# Edits to a nanobody designed against bis(5'-nucleosyl)-tetraphosphatase

Target, bis(5'-nucleosyl)-tetraphosphatase (symmetrical) from *Salimicrobium*: MNTNREVLKEFVRPHLTEERFRHTIRVTDTAHQLSGRFGGDSDKIEEAGMLHDYAKFRPKEEMARWISGSVELPKDLLDYSPVLWHGPVAVKMLEKEWGPLQPEVRTAIASHTTGKAHMSLYDKIIFLADYIEPARAFPGVEEVREIAEESLDRACLAALTNTIGFLMKKKQTVYPDTFHAYNELQRKQEEHYG

Starting nanobody, numbered sequentially along the chain: QVQLVESGGGLVQAGGSLRLSCGASGTIERIYLMGWYRQASGKQRELVASIIGLVSKKYADSVKGRFTISRDNAKNTVYLQMNSLKPEDTAVYYCKAVLSSNGEINPYWGQGTQVTVSS

This is the structural model for those sequences.
Amino acid sequence: MNTNREVLKEFVRPHLTEERFRHTIRVTDTAHQLSGRFGGDSDKIEEAGMLHDYAKFRPKEEMARWISGSVELPKDLLDYSPVLWHGPVAVKMLEKEWGPLQPEVRTAIASHTTGKAHMSLYDKIIFLADYIEPARAFPGVEEVREIAEESLDRACLAALTNTIGFLMKKKQTVYPDTFHAYNELQRKQEEHYG
Amino acid sequence: QVQLVESGGGLVQAGGSLRLSCGASGTIERIYLMGWYRQASGKQRELVASIIGLVSKKYADSVKGRFTISRDNAKNTVYLQMNSLKPEDTAVYYCKAVLSSNGEINPYWGQGTQVTVSS
Repeated sequence: MNTNREVLKEFVRPHLTEERFRHTIRVTDTAHQLSGRFGGDSDKIEEAGMLHDYAKFRPKEEMARWISGSVELPKDLLDYSPVLWHGPVAVKMLEKEWGPLQPEVRTAIASHTTGKAHMSLYDKIIFLADYIEPARAFPGVEEVREIAEESLDRACLAALTNTIGFLMKKKQTVYPDTFHAYNELQRKQEEHYG
Repeated sequence: QVQLVESGGGLVQAGGSLRLSCGASGTIERIYLMGWYRQASGKQRELVASIIGLVSKKYADSVKGRFTISRDNAKNTVYLQMNSLKPEDTAVYYCKAVLSSNGEINPYWGQGTQVTVSS
């Protein structure tokens, strides 16, 4: 029995719908499976997974004020869809309401929706777990799950490719960090085969 | 080793007030939860109030509006202010903390303090 899981559940439950709470559990369990294959500290995985959607249901106006008022948060987030705000904002809220976050946990939560350049092991695991958890049914998700059995980097690259392609087909903006994540992983793949 | 020490229990008339304290001592890296549970004779232990993280408070429905939990982070101490006490509040009150010590996160319990509310 993981005592940390029980405390984290009690902490996040009041802030999430029942469906988002179940999603949070699925992401965390998927992240532990990925960590079993690819490494990482189990406690960091647990904390990042359980806390990643902490700010999901905060009012948009509140999140905008956090972004505008925090020196550390990129202001250009305000030019993009509010669905991208809750990761970075959650980190600031958690530091005030939960307690200090280890750097790896902080960045994994902050970048879980968009990715970023120079993703750590934890950044990749949480990003991918959010994309492939068992209840996801996006077109193409099964292919990403299959790749994830063998390679974390290739699975993340496939998820980023699918996300960018989807947004471009819908004629929607793509946040720059998503392209940075894609380009870095694509460059590494070309170096490996080039 | 971690120890939790409760104080402030006793006998009080219905309608009165008591303030419980619980201090945590020993090798403590971080406290994730502190709170109060109670067990009346013949009943199961139940949550009374807790603080999770830095600010998140939870109360049992039976004590909302009458009890207030607070924490002094500098002293690793949690308090329970109990107002408008009723005979039904009679119980042994236990302090609980979930905290890390020597790299492990575990629950810890105090020995309990008796609160008795007379008619």

All structures and effects on binding were computed rather than measured.

## Design 1: P107T

P107T, in CDR3 of the starting nanobody, was predicted to be harmless, with no real gain. Proline and threonine both merely grazed the target's Thr3, so the new hydroxyl apparently had little to work with. The starting sequence remained the parent.

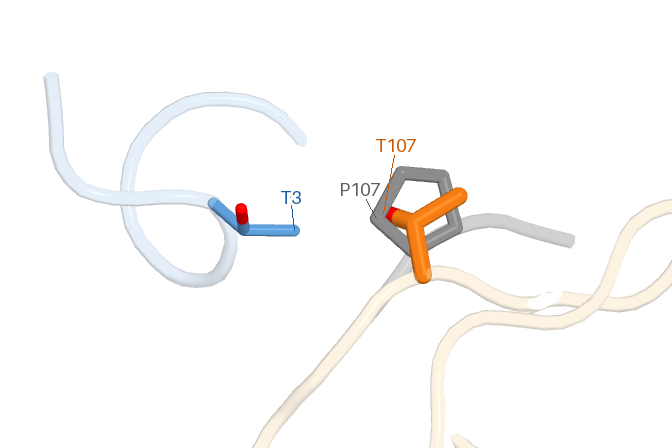
P107T beside target Thr3, with the old side chain gray, the new one orange and target residues blue. Only one of the repeated predictions is pictured each time, with dashes for its possible hydrogen bonds; a bond that most other predictions lack is treated as absent in the text.

## Design 2: I52L

The CDR2 edit I52L was predicted to be harmful and was dropped. Both isomers lay against the target's helical Glu10 and Phe11. The contacts did not explain the difference, though isoleucine's branching nearer the backbone may have fitted better.

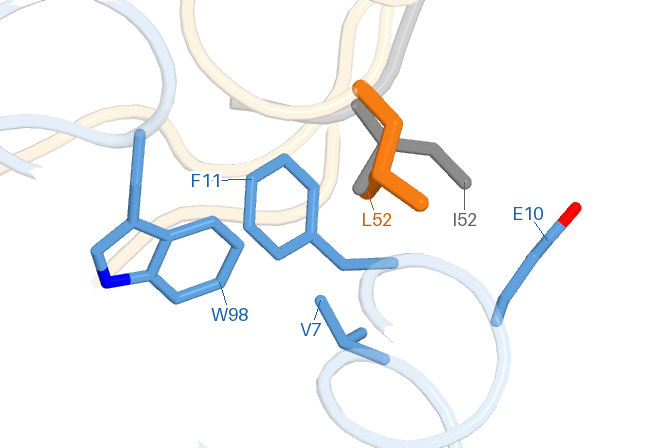
I52L with target Val7, Glu10, Phe11 and Trp98.

## Design 3: L54R

Predictions found L54R, in CDR2, harmful, and leucine stayed. Arginine preserved the main-chain hydrogen bond to target Glu97 and the packing against Glu97, Trp98 and Gly99, and added a hydrogen bond to the Glu95 backbone. That addition may not have repaid the cost of replacing a compact hydrophobic group with a flexible, charged one.

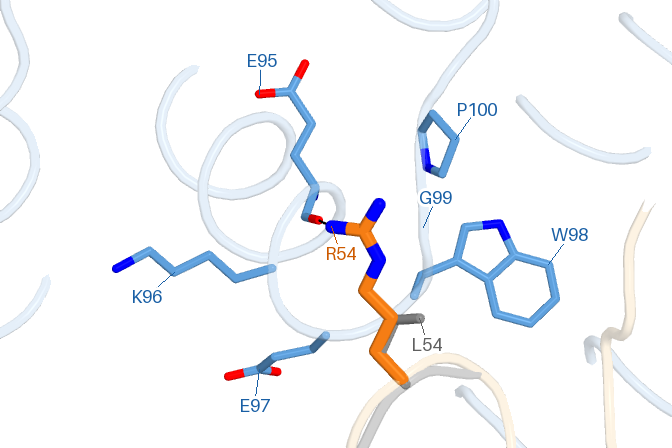
L54R with the target segment from Glu95 to Pro100.

## Design 4: Y32N

Y32N, in CDR1, was predicted to be helpful, and this design became the parent. Tyrosine had rested against target Trp98; asparagine kept that contact and hydrogen-bonded to target Asn4.

Elsewhere, binder Ile52 reached target Trp98 and binder Ile105 reached target Asp43. Binder Arg30 lost its hydrogen bond to the target's Pro100 backbone and now paired with Glu47. The smaller amide plausibly let the surfaces settle together while supplying a polar link.

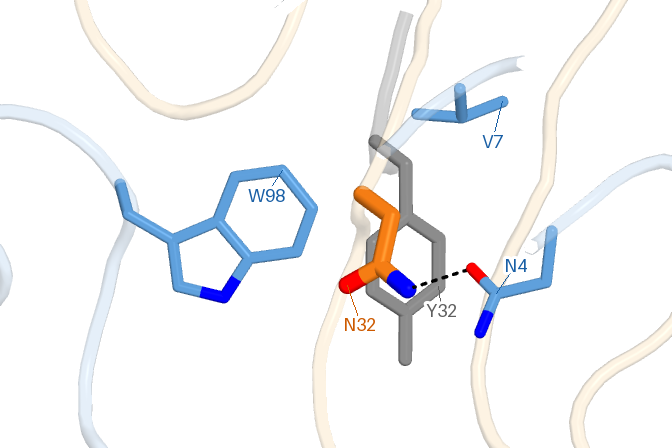
Y32N with target Asn4, Val7 and Trp98.

## Design 5: R30M/G53E

Together, R30M in CDR1 and G53E in CDR2 were predicted to be very harmful, and neither was kept. No reliable complex emerged. Methionine could not reproduce Arg30's salt bridge to target Glu47, while glutamate added bulk and negative charge where glycine had skimmed target Glu97 and Trp98. Either edit could have been responsible.

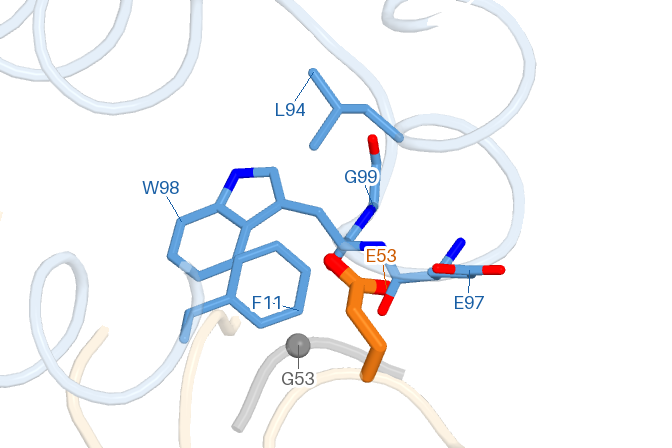
G53E overlaid on the parent's pose, with target Phe11, Leu94, Glu97, Trp98 and Gly99.

## Design 6: S56D

The prediction for S56D, in CDR2, was strongly harmful, so the parent stood. Serine had sat against target Phe11, but the aspartate variant could not be placed with confidence. A carboxylate was probably ill suited to an aromatic neighbour, especially with the target's acidic Glu97 nearby.

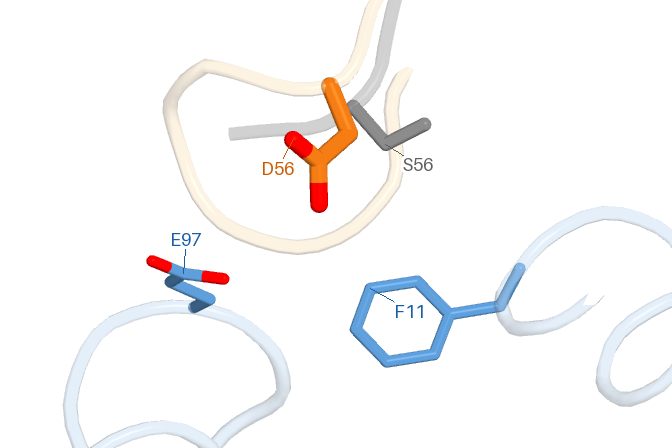
S56D overlaid on the parent's pose, with target Phe11 and Glu97.

## Design 7: L33I/G53Q

L33I/G53Q, spanning CDR1 and CDR2, was predicted to be severely harmful and was discarded. Leu33 had contacted target Val7, and Gly53 had lain at the edge of target Glu97 and Trp98; the variant's binding mode was uncertain. Glutamine may have crowded the site even without a charge, but isoleucine's share could not be separated.

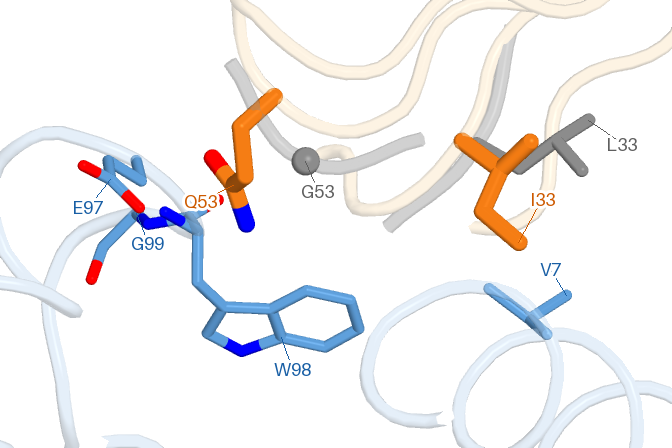
L33I/G53Q overlaid on the parent's pose, with target Val7, Glu97, Trp98 and Gly99.

## Design 8: V98Y

In CDR3, V98Y was predicted to be highly harmful, and valine was retained. Valine had leaned on target Val7. Tyrosine also reached Asn2 and Thr3 and hydrogen-bonded to the Asn2 backbone, yet binder Ile52 lost touch with target Trp98. The large ring may have won local contacts by disturbing the wider fit.

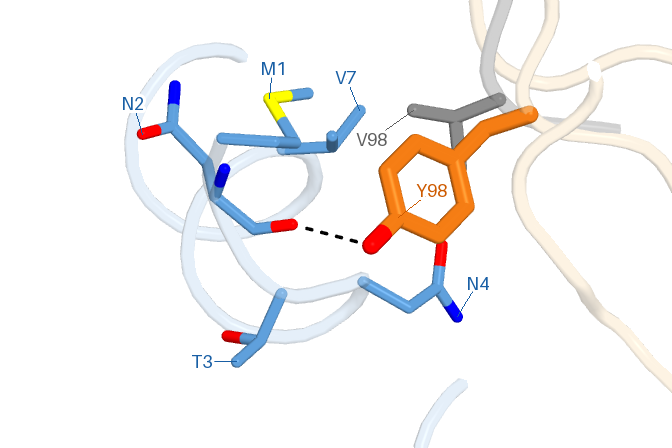
V98Y with target Met1, Asn2, Thr3, Asn4 and Val7.

## Design 9: K58Y

K58Y, in CDR2, was also rejected, being predicted to be very harmful. Lysine's salt bridge to target Glu10 gave way to a hydrogen bond from tyrosine to that residue's backbone, and binder Ile52 again parted from target Trp98. A neutral donor seemed a poor substitute for a positive charge facing this carboxylate.

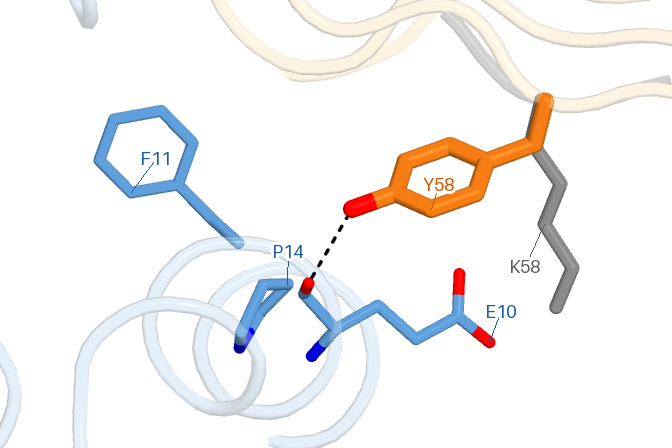
K58Y with target Glu10, Phe11 and Pro14.

## Design 10: L33F/S100R

Combining L33F in CDR1 with S100R in CDR3 was predicted to be helpful, and both edits entered the new parent. Phenylalanine kept leucine's contact with target Val7 and extended to Met1. Where serine had lacked a steady partner, arginine formed a salt bridge with target Asp41 and a hydrogen bond with target Gln102. Broader hydrophobic coverage and charge pairing were both plausible gains, but neither was tested alone.

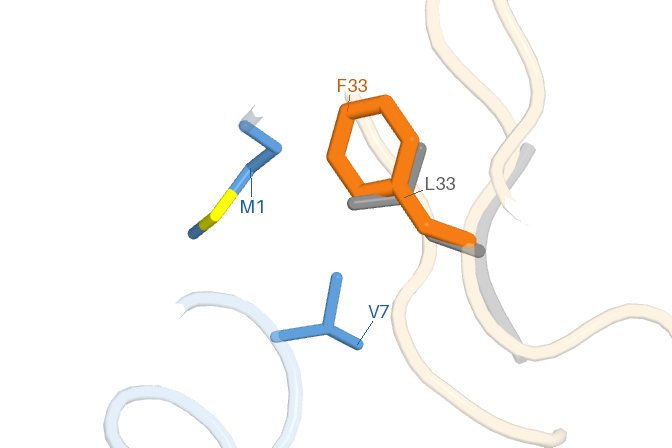
L33F with target Met1 and Val7.

## Design 11: F33I/P107L

F33I/P107L, in CDR1 and CDR3, was predicted to be strongly harmful and went no further. Isoleucine held target Val7 but lost Met1, which Leu107 now contacted in place of proline's faint brush with Asn2. Binder Arg100 gained packing against target Gln102, while binder Ser56 left target Phe11. Losing the aromatic ring may have mattered, although the leucine could equally have shifted the fit.

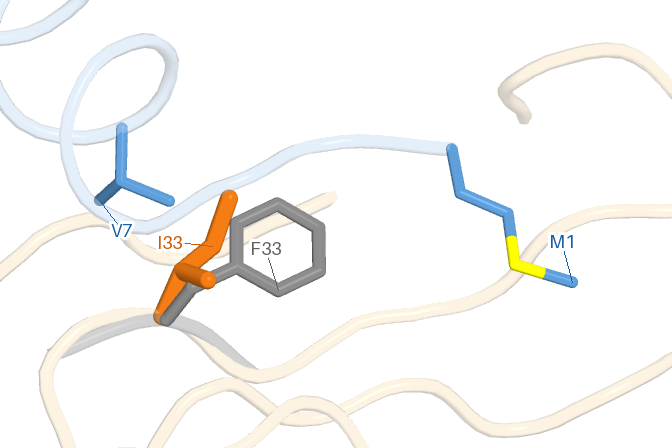
F33I with target Met1 and Val7.

## Design 12: N32Y/P107D

Restoring the CDR1 tyrosine alongside a CDR3 aspartate, N32Y/P107D, was predicted to be very harmful, leaving the parent unchanged. Asp107 touched and hydrogen-bonded to target Thr3, whereas proline had only grazed Asn2. Tyr32 still met target Trp98, but the hydrogen bond to Asn4 disappeared, as did binder Arg30's salt bridge to target Glu47. These losses may have outweighed the new bond.

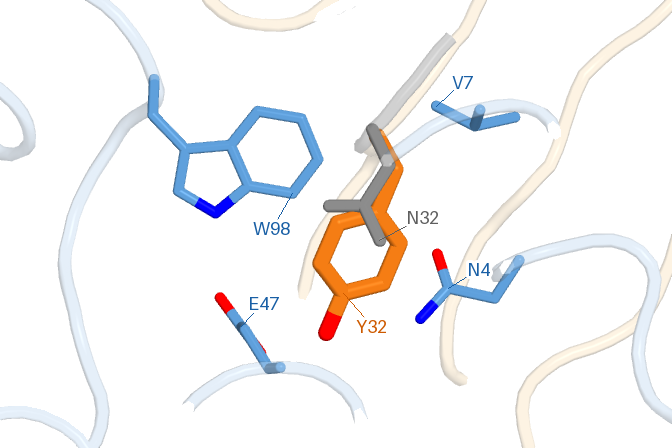
N32Y from the double edit, with target Asn4, Val7, Glu47 and Trp98.

## Design 13: N32Y

On its own, N32Y was likewise predicted to be very harmful, and asparagine stayed. The same links to target Asn4 and Glu47 vanished while contact with Trp98 persisted. The reversion was thus sufficient for a large predicted loss without Asp107, supporting the value of a small polar side chain here.

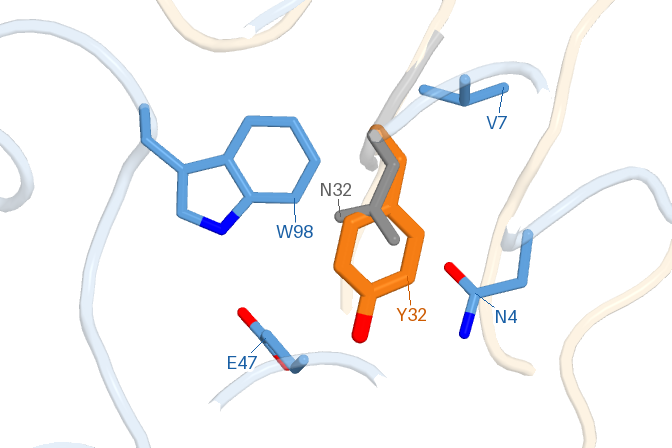
N32Y alone, with target Asn4, Val7, Glu47 and Trp98.

## Design 14: L54S

Shortening a CDR2 side chain with L54S was predicted to be severely harmful, and the edit was dropped. Serine kept the main-chain hydrogen bond and packing with target Glu97 but gave up leucine's contacts with target Lys96, Trp98 and Gly99. Taken with L54R, this suggested that the helix end favored a side chain both substantial and nonpolar.

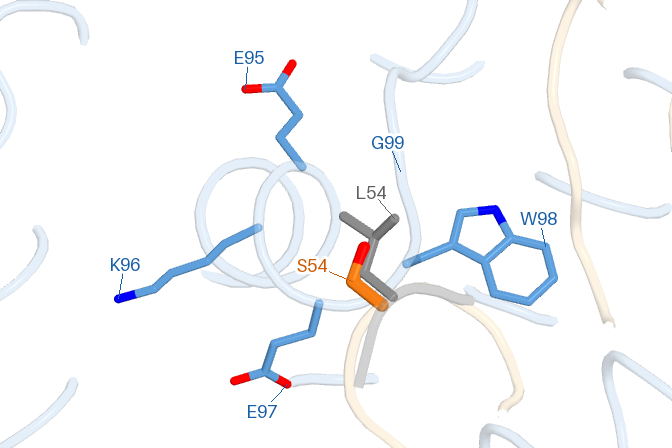
L54S with the target segment from Glu95 to Gly99.

## Design 15: I52A/G53P

Predictions rated the adjacent CDR2 edits I52A/G53P highly harmful, and both were abandoned. The variant had no trustworthy docking arrangement. Alanine removed most of a side chain that had spanned target Glu10, Phe11 and Trp98, while proline restricted the backbone beside target Glu97 and Trp98. Their effects could not be disentangled.

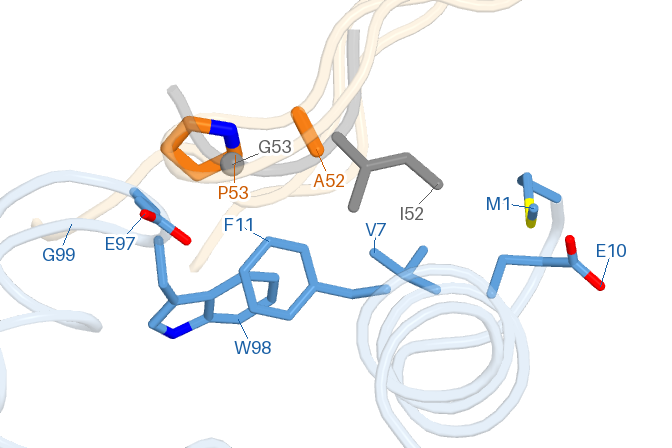
I52A/G53P overlaid on the parent's pose, with target Met1, Val7, Glu10, Phe11, Glu97, Trp98 and Gly99.

## Design 16: G53M

G53M alone was predicted to be very harmful, so glycine remained in CDR2. It had scarcely touched target Glu97 and Trp98, yet methionine left the complex without a dependable pose. Glycine probably provided clearance or an unusual backbone conformation, either of which would also fit the results with glutamate, glutamine and proline.

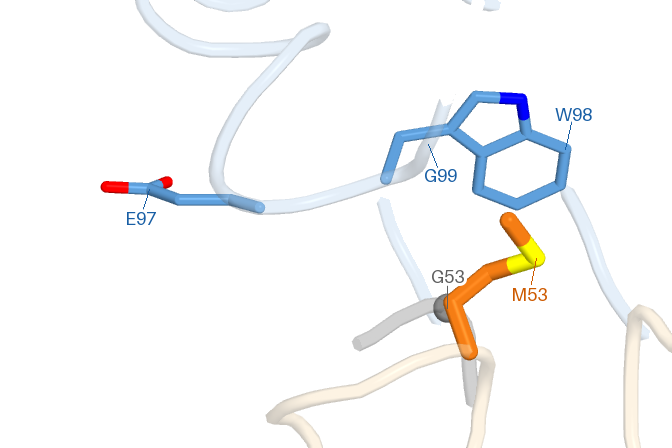
G53M with target Glu97, Trp98 and Gly99.

## Design 17: I105F

The CDR3 edit I105F was predicted to be helpful and was carried forward. Phenylalanine lay against target Asn4 and Asp43, as isoleucine had, while binder Ile52 gained contact with target Val7 and binder Val98 with target Asn2. The flat ring may have seated the loop better and tightened packing elsewhere.

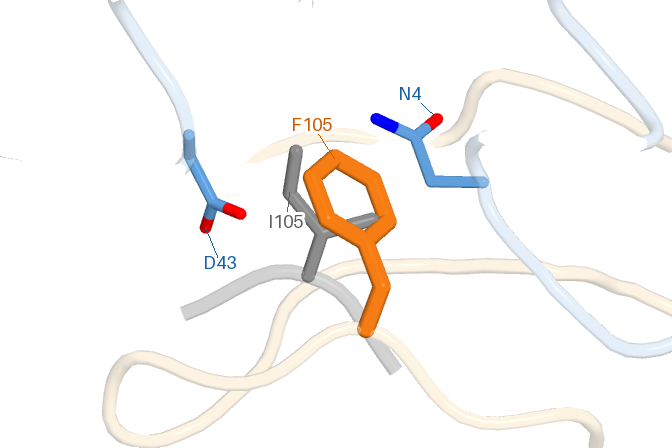
I105F with target Asn4 and Asp43.

## What the predictions favor

Design 17 was the best overall. It carried Y32N/L33F/S100R/I105F and was predicted, with a confidently modelled interface, to bind far better than the starting nanobody.

Final sequence: QVQLVESGGGLVQAGGSLRLSCGASGTIERINFMGWYRQASGKQRELVASIIGLVSKKYADSVKGRFTISRDNAKNTVYLQMNSLKPEDTAVYYCKAVLRSNGEFNPYWGQGTQVTVSS

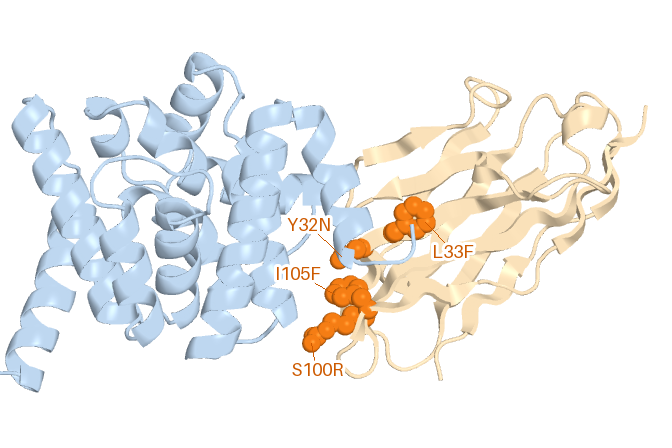
The final complex, with the target pale blue, the binder pale orange and side chains differing from the start as orange spheres.

The predictions favored close hydrophobic packing on the target's first helix and around its Trp98. Binder Ile52 spanned target Val7, Glu10, Phe11 and Trp98, while binder Leu54 covered target Glu97 to Gly99 and supplied a main-chain hydrogen bond. Binder Phe33 and the compact Val98 met target Met1 and Val7, and binder Phe105 rested on target Asn4 and Asp43.

Among polar contacts, the predictions favored a small amide at binder position 32, bonded to target Asn4, and a positive charge at 58, facing target Glu10. Binder Arg100 also found an acidic partner, finally target Asp43, although its benefit was never separated from that of Phe33. Binder Arg30 ended bonded to the target's Pro100 backbone again, so its Glu47 salt bridge appeared dispensable.

On the binder, the predictions argued against replacing Gly53, swapping Ile52 for leucine, putting arginine or serine at 54 or aspartate at 56, and placing tyrosine at 32, 58 or 98. An added hydrogen bond was no assurance of improvement when it came at the expense of existing packing or charge pairing.